The target was a probable molybdenum cofactor guanylyltransferase from the Bacteroidota/Chlorobiota group.

Target sequence: MSPPNADLTALLLAGGRSRRFGTDKARAVVDGTPMLRRVYETARALTPHVLLSVRAEGDFYFDLVPPEVPRLLDPVPDAGPLAGLVAGLRAARTPWLLALACDLPFLNEATLRGLLAACSPDVDAVVPVTSDGRRQPLCALYRVETVRPVAEARLAAGGHALQALLDRLSVTTLPVPDAPLRNINTPDDLLLGHVGPERHIPGGRPSARD

Starting minibinder sequence: MSKKEQILENFEKFMKLVEEYVSDEELLKKSKLEIEIDPDKGILFRLKFPSGSEMIPFFPFKKN

The predicted pose of the binder on its target:
């Protein structure tokens, strides 16, 4: 068993806007716990090295994530998750960075340990793929020293799309069950299922409205 | 623990964090540090990098 806390930094991405949600989705309660707190607790089980990406004009979540966890601010507002990822890659001192969106309240330790087990010196990233065939770059492992310069170049060139970043990397994909990676993107995701294990969301996945 | 001792302790925690996350001495030389002290809550440290990125820990004071 590799020593995960010596090899891993977790970056929680809470700096996105909640446009479709209408309120701050990081604070939306799932099974009695705010979503960001749930993702934090899952990440903390794997590593003590946690960083939190936030917006300068937004909430720093000192009540949800321990205040000593460093908050990272991007230099360019609304530059998307690539900017947050770059900030994390610059800050991390561990070989691997685990990037986690805050809208994955059902993420579990077993899924993340499965991704960790697929890390190797031969690849730049380990990225889960859900049943719809989509890569999940905001629940993924990035090798810090090799990915940082590629991500920086993308950001400097005005790029924002994480799928386009992955296209420039040596990526191992790993099929994962849909349920741990179900995100909550609209208030209807909360109302329809109370976001419990049993729900009516089509395909177990993406947009909850249908 | 006195307020003075808690302030010193929080600065020590911040310096340990800098050692952990900022290994590049040239980066540190080009960075700026802002400190916000809330006398009832704690100390917020704002480390501003030349890239425009910021790293911000907050170290609360201990409750009596």
């Amino acid at each position: 068993m590799s020593p995960p806390n010596a090899d891993l930094t977790a970056l929680l991405l809470a700096g996105g806007r909640s446009r479709r949600f209408g309120t701050d989705k990081a604070r939306a309660v799932v099974d009695g716990t705010p979503m960001l707190r749930r993702v934090y607790e899952t990440a903390r089980a794997l590593t003590p090295h946690v960083l939190l990406s936030v917006r300068a004009e937004g909430d720093f979540y000192f009540d949800l994530v321990p205040p000593e966890v460093p908050r990272l601010l991007d230099p360019v507002p609304d530059a998307g998750p690539l900017a947050g990822l770059v900030a994390g890659l610059r800050a991390a001192r561990t070989p691997w960075l685990l990037a986690l969106a805050c809208d994955l309240p059902f993420l579990n330790e077993a899924t993340l340990r499965g991704l960790l087990a697929a890390c190797s010196p031969d690849v730049d990233a380990v990225v889960p793929v859900t049943s719809d065939g989509r890569r999940q770059p905001l629940c993924a492992l990035y090798r810090v020293e090799t990915v940082r310069p590629v991500a920086e170049a993308r950001l400097a060139a005005g790029g924002h799309a994480l799928q386009a970043l992955l296209d420039r990397l040596s990526v191992t994909t790993l099929p994962v069950p849909d349920a741990p990676l179900r995100n909550i993107n609209t208030p209807d995701d909360l109302l329809l299922g109370h976001v419990g294990p049993e729900r009516h969301i089509p395909g177990g996945r993406p947009s909850a409205r249908d | 623990m006195s307020k003075k001792e808690q302030i010193l302790e929080n600065f020590e925690k911040f310096m340990k964090l800098v050692e952990e996350y900022v290994s590049d001495e040239e980066l540190l030389k080009k960075s700026k540090l802002e400190i916000e002290i809330d006398p009832d809550k704690g100390i917020l440290f704002r480390l501003k990098f030349p890239s425009g990125s910021e790293m911000i820990p907050f170290f609360p004071f201990k409750k009596n």

Every structure and effect described here came from a computational prediction of the interface, and none was measured.

In the first round, the binder changes S23->Q + I56->D were computed to be strongly unfavorable. I56, on the binder's third strand, had packed against target F60 and L73 and formed a backbone hydrogen bond with target R71, whereas the loop residue S23 only grazed target R93. The variant had no reliable pose. Placing a charged aspartate against hydrophobic side chains was a likely cause, although the two changes were not tested separately.

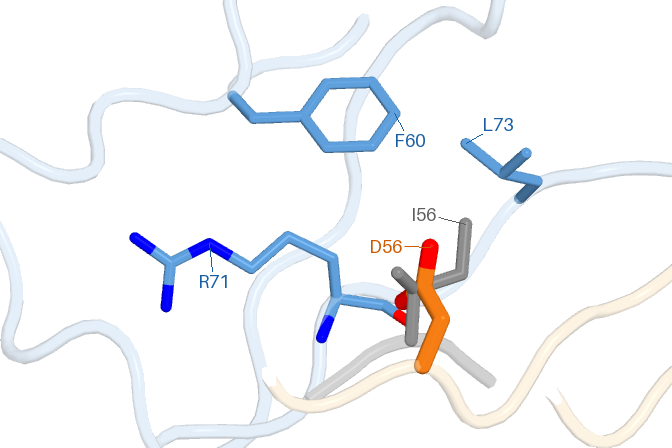
I56->D laid onto the earlier pose near target F60, R71 and L73, with the old side chain gray, the new one orange and target residues blue. The close-ups each come from a single predicted structure, whose polar contacts are dashed; the discussion ignores those that don't recur across predictions.

With E20->R, on the binder's first helix, the design was predicted to bind better. The glutamate had hydrogen-bonded to target H49; arginine kept a hydrogen bond and also packed against the histidine, as its long chain and flat guanidinium group are well suited to do. Elsewhere, binder Y21 gained packing on target P70, binder S53 on target P75, and binder S23 formed a hydrogen bond to target R93. R20 was carried forward.

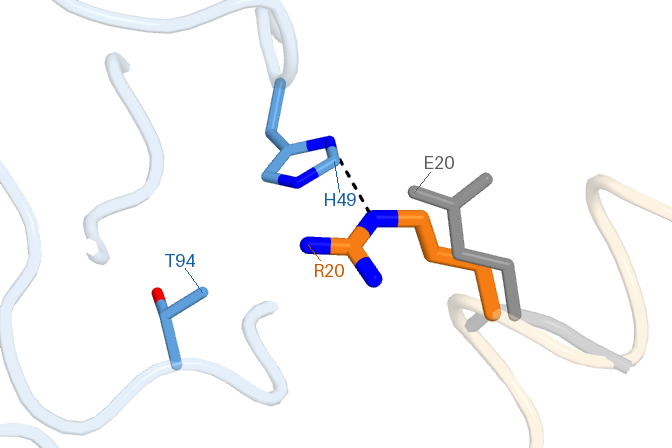
E20->R with target H49 and T94.

The modelled interface deteriorated with S53->G + E54->Q, both on the third strand. Glycine gave up the serine's packing on target P75 and only brushed that residue and its neighbors L73 and D74. Glutamine kept the glutamate's backbone hydrogen bond and packing with target L73. The lost packing was the visible difference, but this round could not assign the cost to either change.

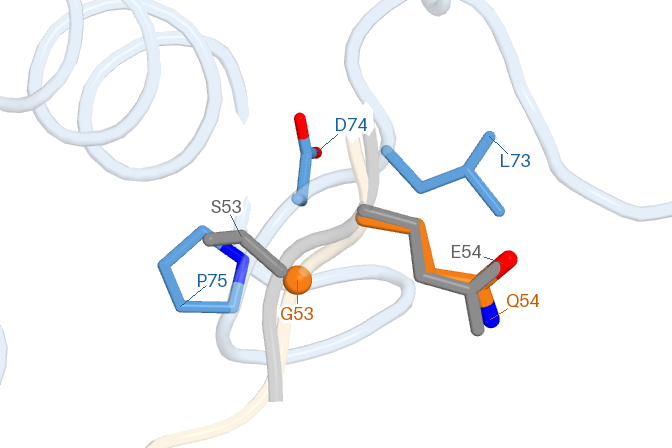
S53->G + E54->Q with target L73, D74 and P75.

At the same positions, S53->T + E54->F was predicted to bind far worse than the best design so far. The serine had rested on target P75 and the glutamate had paired with target L73, but the variant could not be placed with confidence. A branched residue next to an aromatic ring may have been too bulky for this stretch of strand.

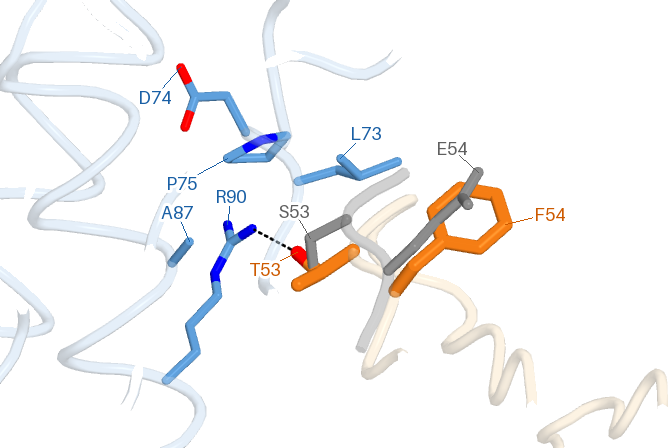
S53->T + E54->F with target L73, D74, P75, A87 and R90.

The single change Y21->P was computed to be highly unfavorable. From the first helix, the tyrosine had packed on target L51, P70 and A91, while its backbone hydrogen-bonded to target R93. No dependable pose remained. Proline removes the broad aromatic surface and lacks the amide hydrogen used in helical hydrogen bonding, so both packing and helix shape probably suffered.

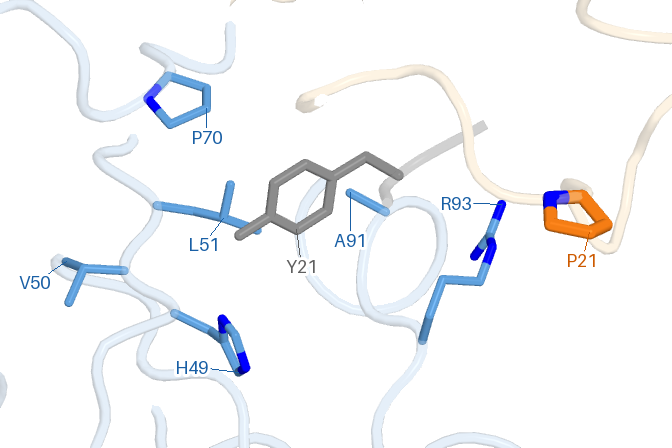
Y21->P laid onto the earlier pose near target H49, V50, L51, P70, A91 and R93.

The modelled interface improved with S53->G + P57->S. Glycine again gave up the packing on target P75. Farther along the third strand, P57 had made only glancing contact with target P67, E68 and P70, whereas serine packed on E68 and hydrogen-bonded to its backbone. Binder E19 also gained a backbone hydrogen bond to target R93, while binder S23 lost its bond to that residue.

Since G53 had also appeared in the unfavorable pair with Q54, the serine was the likelier source of the gain, plausibly because a small hydrogen-bond donor suited the target's exposed loop backbone. Both changes joined R20 in the best design so far.

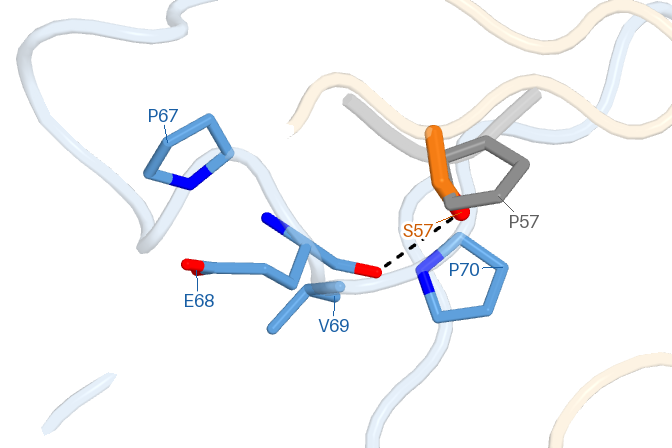
P57->S with target P67, E68, V69 and P70.

I56->T + F58->Q led to a design predicted to bind much worse. Binder I56 had packed on target F60 and L73, and binder F58 on target F62 and P67; their backbones had paired with target R71, P67 and E68. The variant adopted a different pose, with T56 hydrogen-bonding to target T173 and Q58 to the backbone of target L166, L169 and V171. These new bonds apparently could not replace the hydrophobic anchoring at the original site.

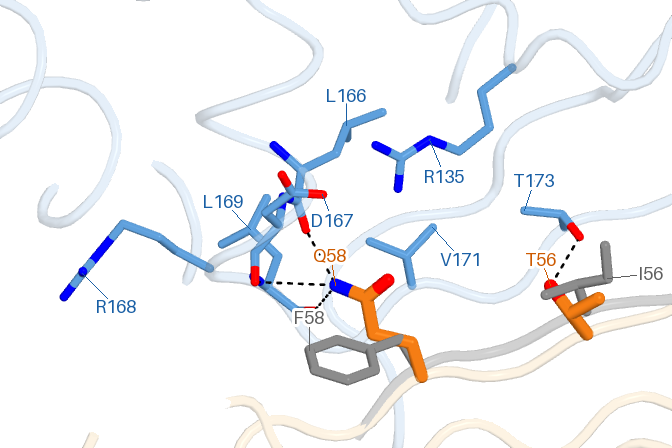
I56->T + F58->Q, with the old binder laid onto the new pose near target R135, L166, D167, R168, L169, V171 and T173.

The pair S23->G + E54->A was computed to be favorable. Alanine preserved the backbone hydrogen bond and packing with target L73, so those contacts did not need the long acidic side chain. Glycine reduced the loop's packing on target R93 to a light touch, and binder E19 lost its backbone bond to R93. The contacts did not explain the gain, and neither change could be credited alone. Both were carried forward.

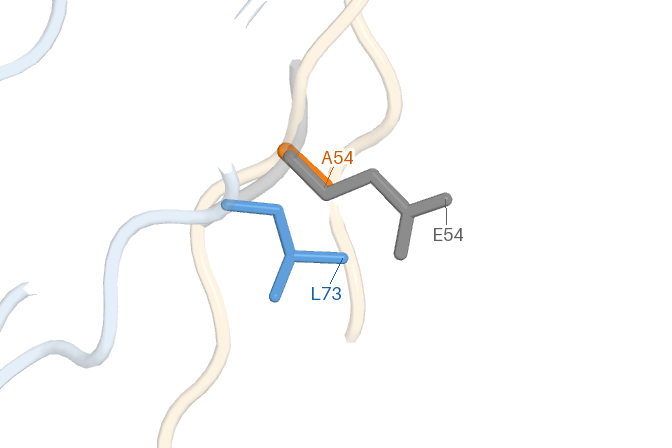
E54->A with target L73.

The modelled interface deteriorated sharply with A54->K + F59->A. On the third strand, A54 had paired with target L73 and F59 had packed against target E68; the variant had no trustworthy pose. A long, positively charged side chain at 54, the loss of the ring at 59, or both could have been responsible.

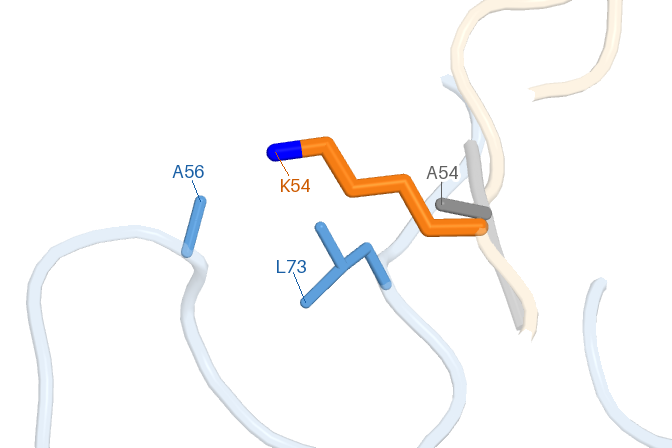
A54->K laid onto the earlier pose near target A56 and L73.

L17->F + S57->R was predicted to bind far worse. On the first helix, phenylalanine packed on target P70 as leucine had. Arginine still packed on target E68 but lost the serine's hydrogen bond to its backbone, and the opposite charges yielded no salt bridge. Binder R20, L44 and M55 also lost their packing on target H49, F62 and P70, respectively, suggesting that the added bulk loosened the fit more widely.

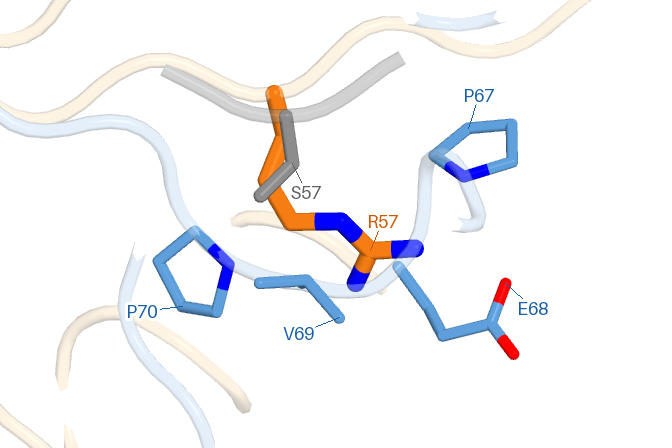
S57->R with target P67, E68, V69 and P70.

On its own, A54->I was computed to be strongly unfavorable. Isoleucine retained both the backbone hydrogen bond and the packing with target L73, so the contacts offered no explanation. The result did show that a larger hydrophobic residue was not automatically helpful beside a target leucine. Its branch close to the backbone may have fitted less easily than either alanine or the flexible original glutamate.

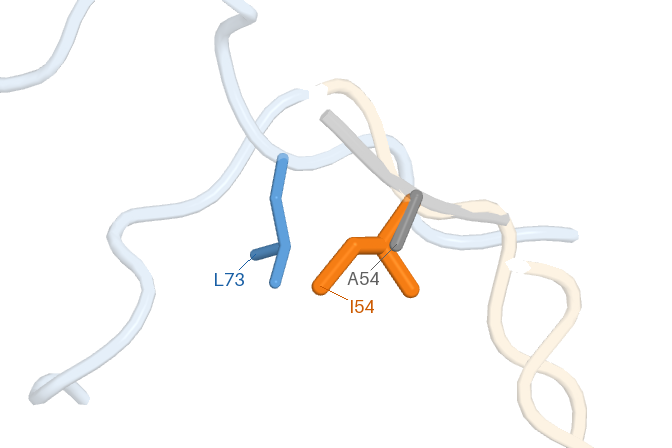
A54->I with target L73.

With G52->D + A54->R, the modelled interface deteriorated greatly. G52, on the third strand, had lain lightly against target P75 and R90, and A54 had paired with target L73. The binder took a different pose, in which R54 packed on target F62 and P67 and D52 just reached P67. Two larger, charged residues seemed incompatible with the original strand alignment, though their effects could not be separated.

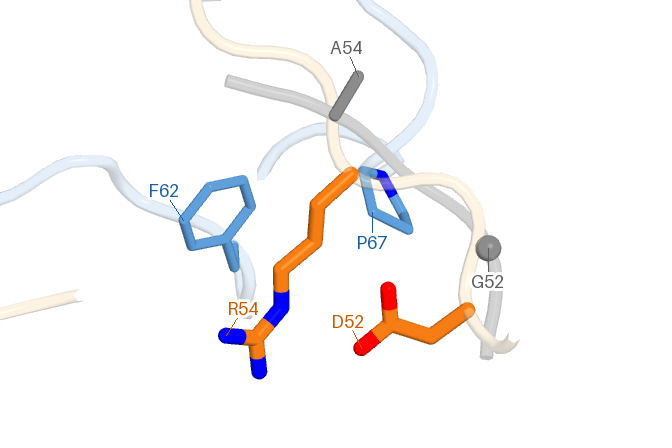
G52->D + A54->R, with the old binder laid onto the new pose near target F62 and P67.

The design carrying L44->V + F59->Y was predicted to bind much worse. L44 had reached from the binder's second strand to target F62, and F59 had packed on target E68, but neither replacement kept a steady contact. Binder S57 also lost its hold on E68, and binder F58 its backbone bond with target P67. Valine may have been too short, or the tyrosine hydroxyl may have disturbed the end of the strand.

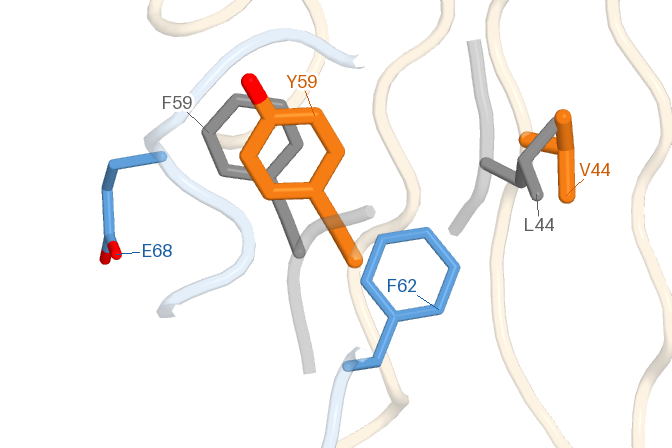
L44->V + F59->Y with target F62 and E68.

M55->F was computed to be highly unfavorable. Phenylalanine packed on target P70 and L72 from the third strand just as methionine had, and binder Y21 even gained a backbone hydrogen bond to target R93. The contacts therefore did not account for the decline. One possibility was that flexible methionine could follow this surface more closely than a rigid ring.

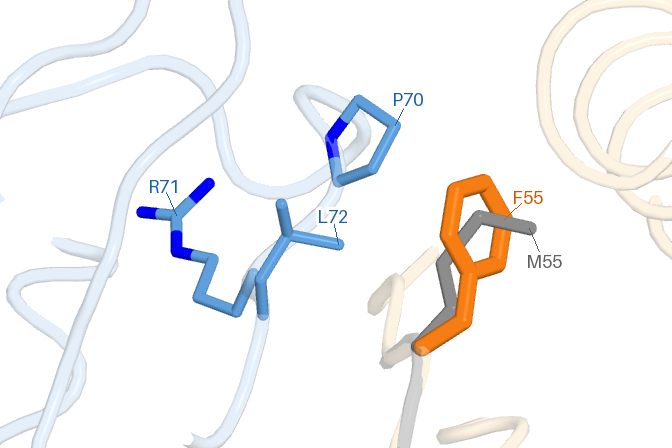
M55->F with target P70, R71 and L72.

Y21->F + F58->L made the modelled interface deteriorate markedly. The pose shifted, and F21 packed on target R90 in place of the tyrosine's partners L51, P70 and A91. L58 held no steady contact where phenylalanine had engaged target F62, P67 and E68. Binder A54 came away from target L73 and binder R20 lost its packing on target H49. New packing by binder K13 on target P70, and by binder L17 on target L72 and A91, did not compensate. Retaining hydrophobic character at both positions was apparently not enough.

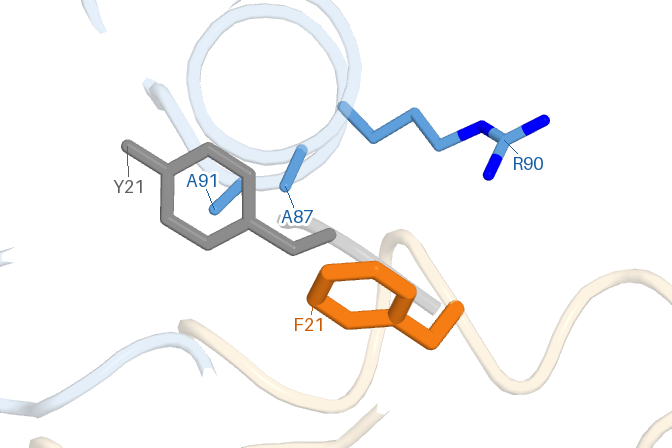
Y21->F, with the old binder laid onto the new pose near target A87, R90 and A91.

The best design overall came from the eighth round and carried E20->R + S23->G + S53->G + E54->A + P57->S. It was predicted to bind far better than the starting design, with a confidently modelled interface.

Final sequence: MSKKEQILENFEKFMKLVERYVGDEELLKKSKLEIEIDPDKGILFRLKFPSGGAMISFFPFKKN

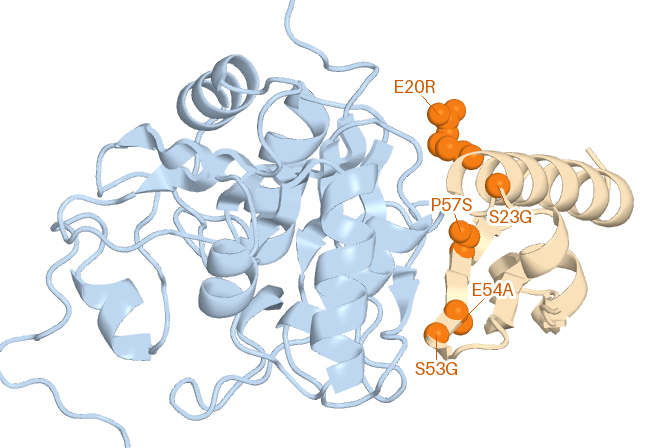
The whole final complex, with the target pale blue, the binder pale orange and the side chains that differ from the start as orange spheres.

Taken together, the predictions favored a binder whose third strand paired with the target backbone: position 54 with L73, 56 with R71, and 58 with P67 and E68. Hydrophobic side chains supported that pairing, with binder I56 on target F60 and L73, binder F58 and L44 on target F62, and a flexible M55 on target P70 and L72. The favored design had a small alanine at 54 and a serine at 57 that could hydrogen-bond to the backbone of target E68, while binder F59 and P60 covered target E68 and P67. On the first helix, the predictions favored arginine at 20 against target H49, tyrosine at 21 across target L51, P70 and A91, and leucine at 17 on target P70.

The clearest things to avoid, each tested alone, were proline at 21, isoleucine at 54 and phenylalanine at 55. Paired changes also argued, less directly, against polar residues at 56 and 58, aromatic or positively charged residues at 54, arginine at 57, and smaller side chains at 44, 58 and 59.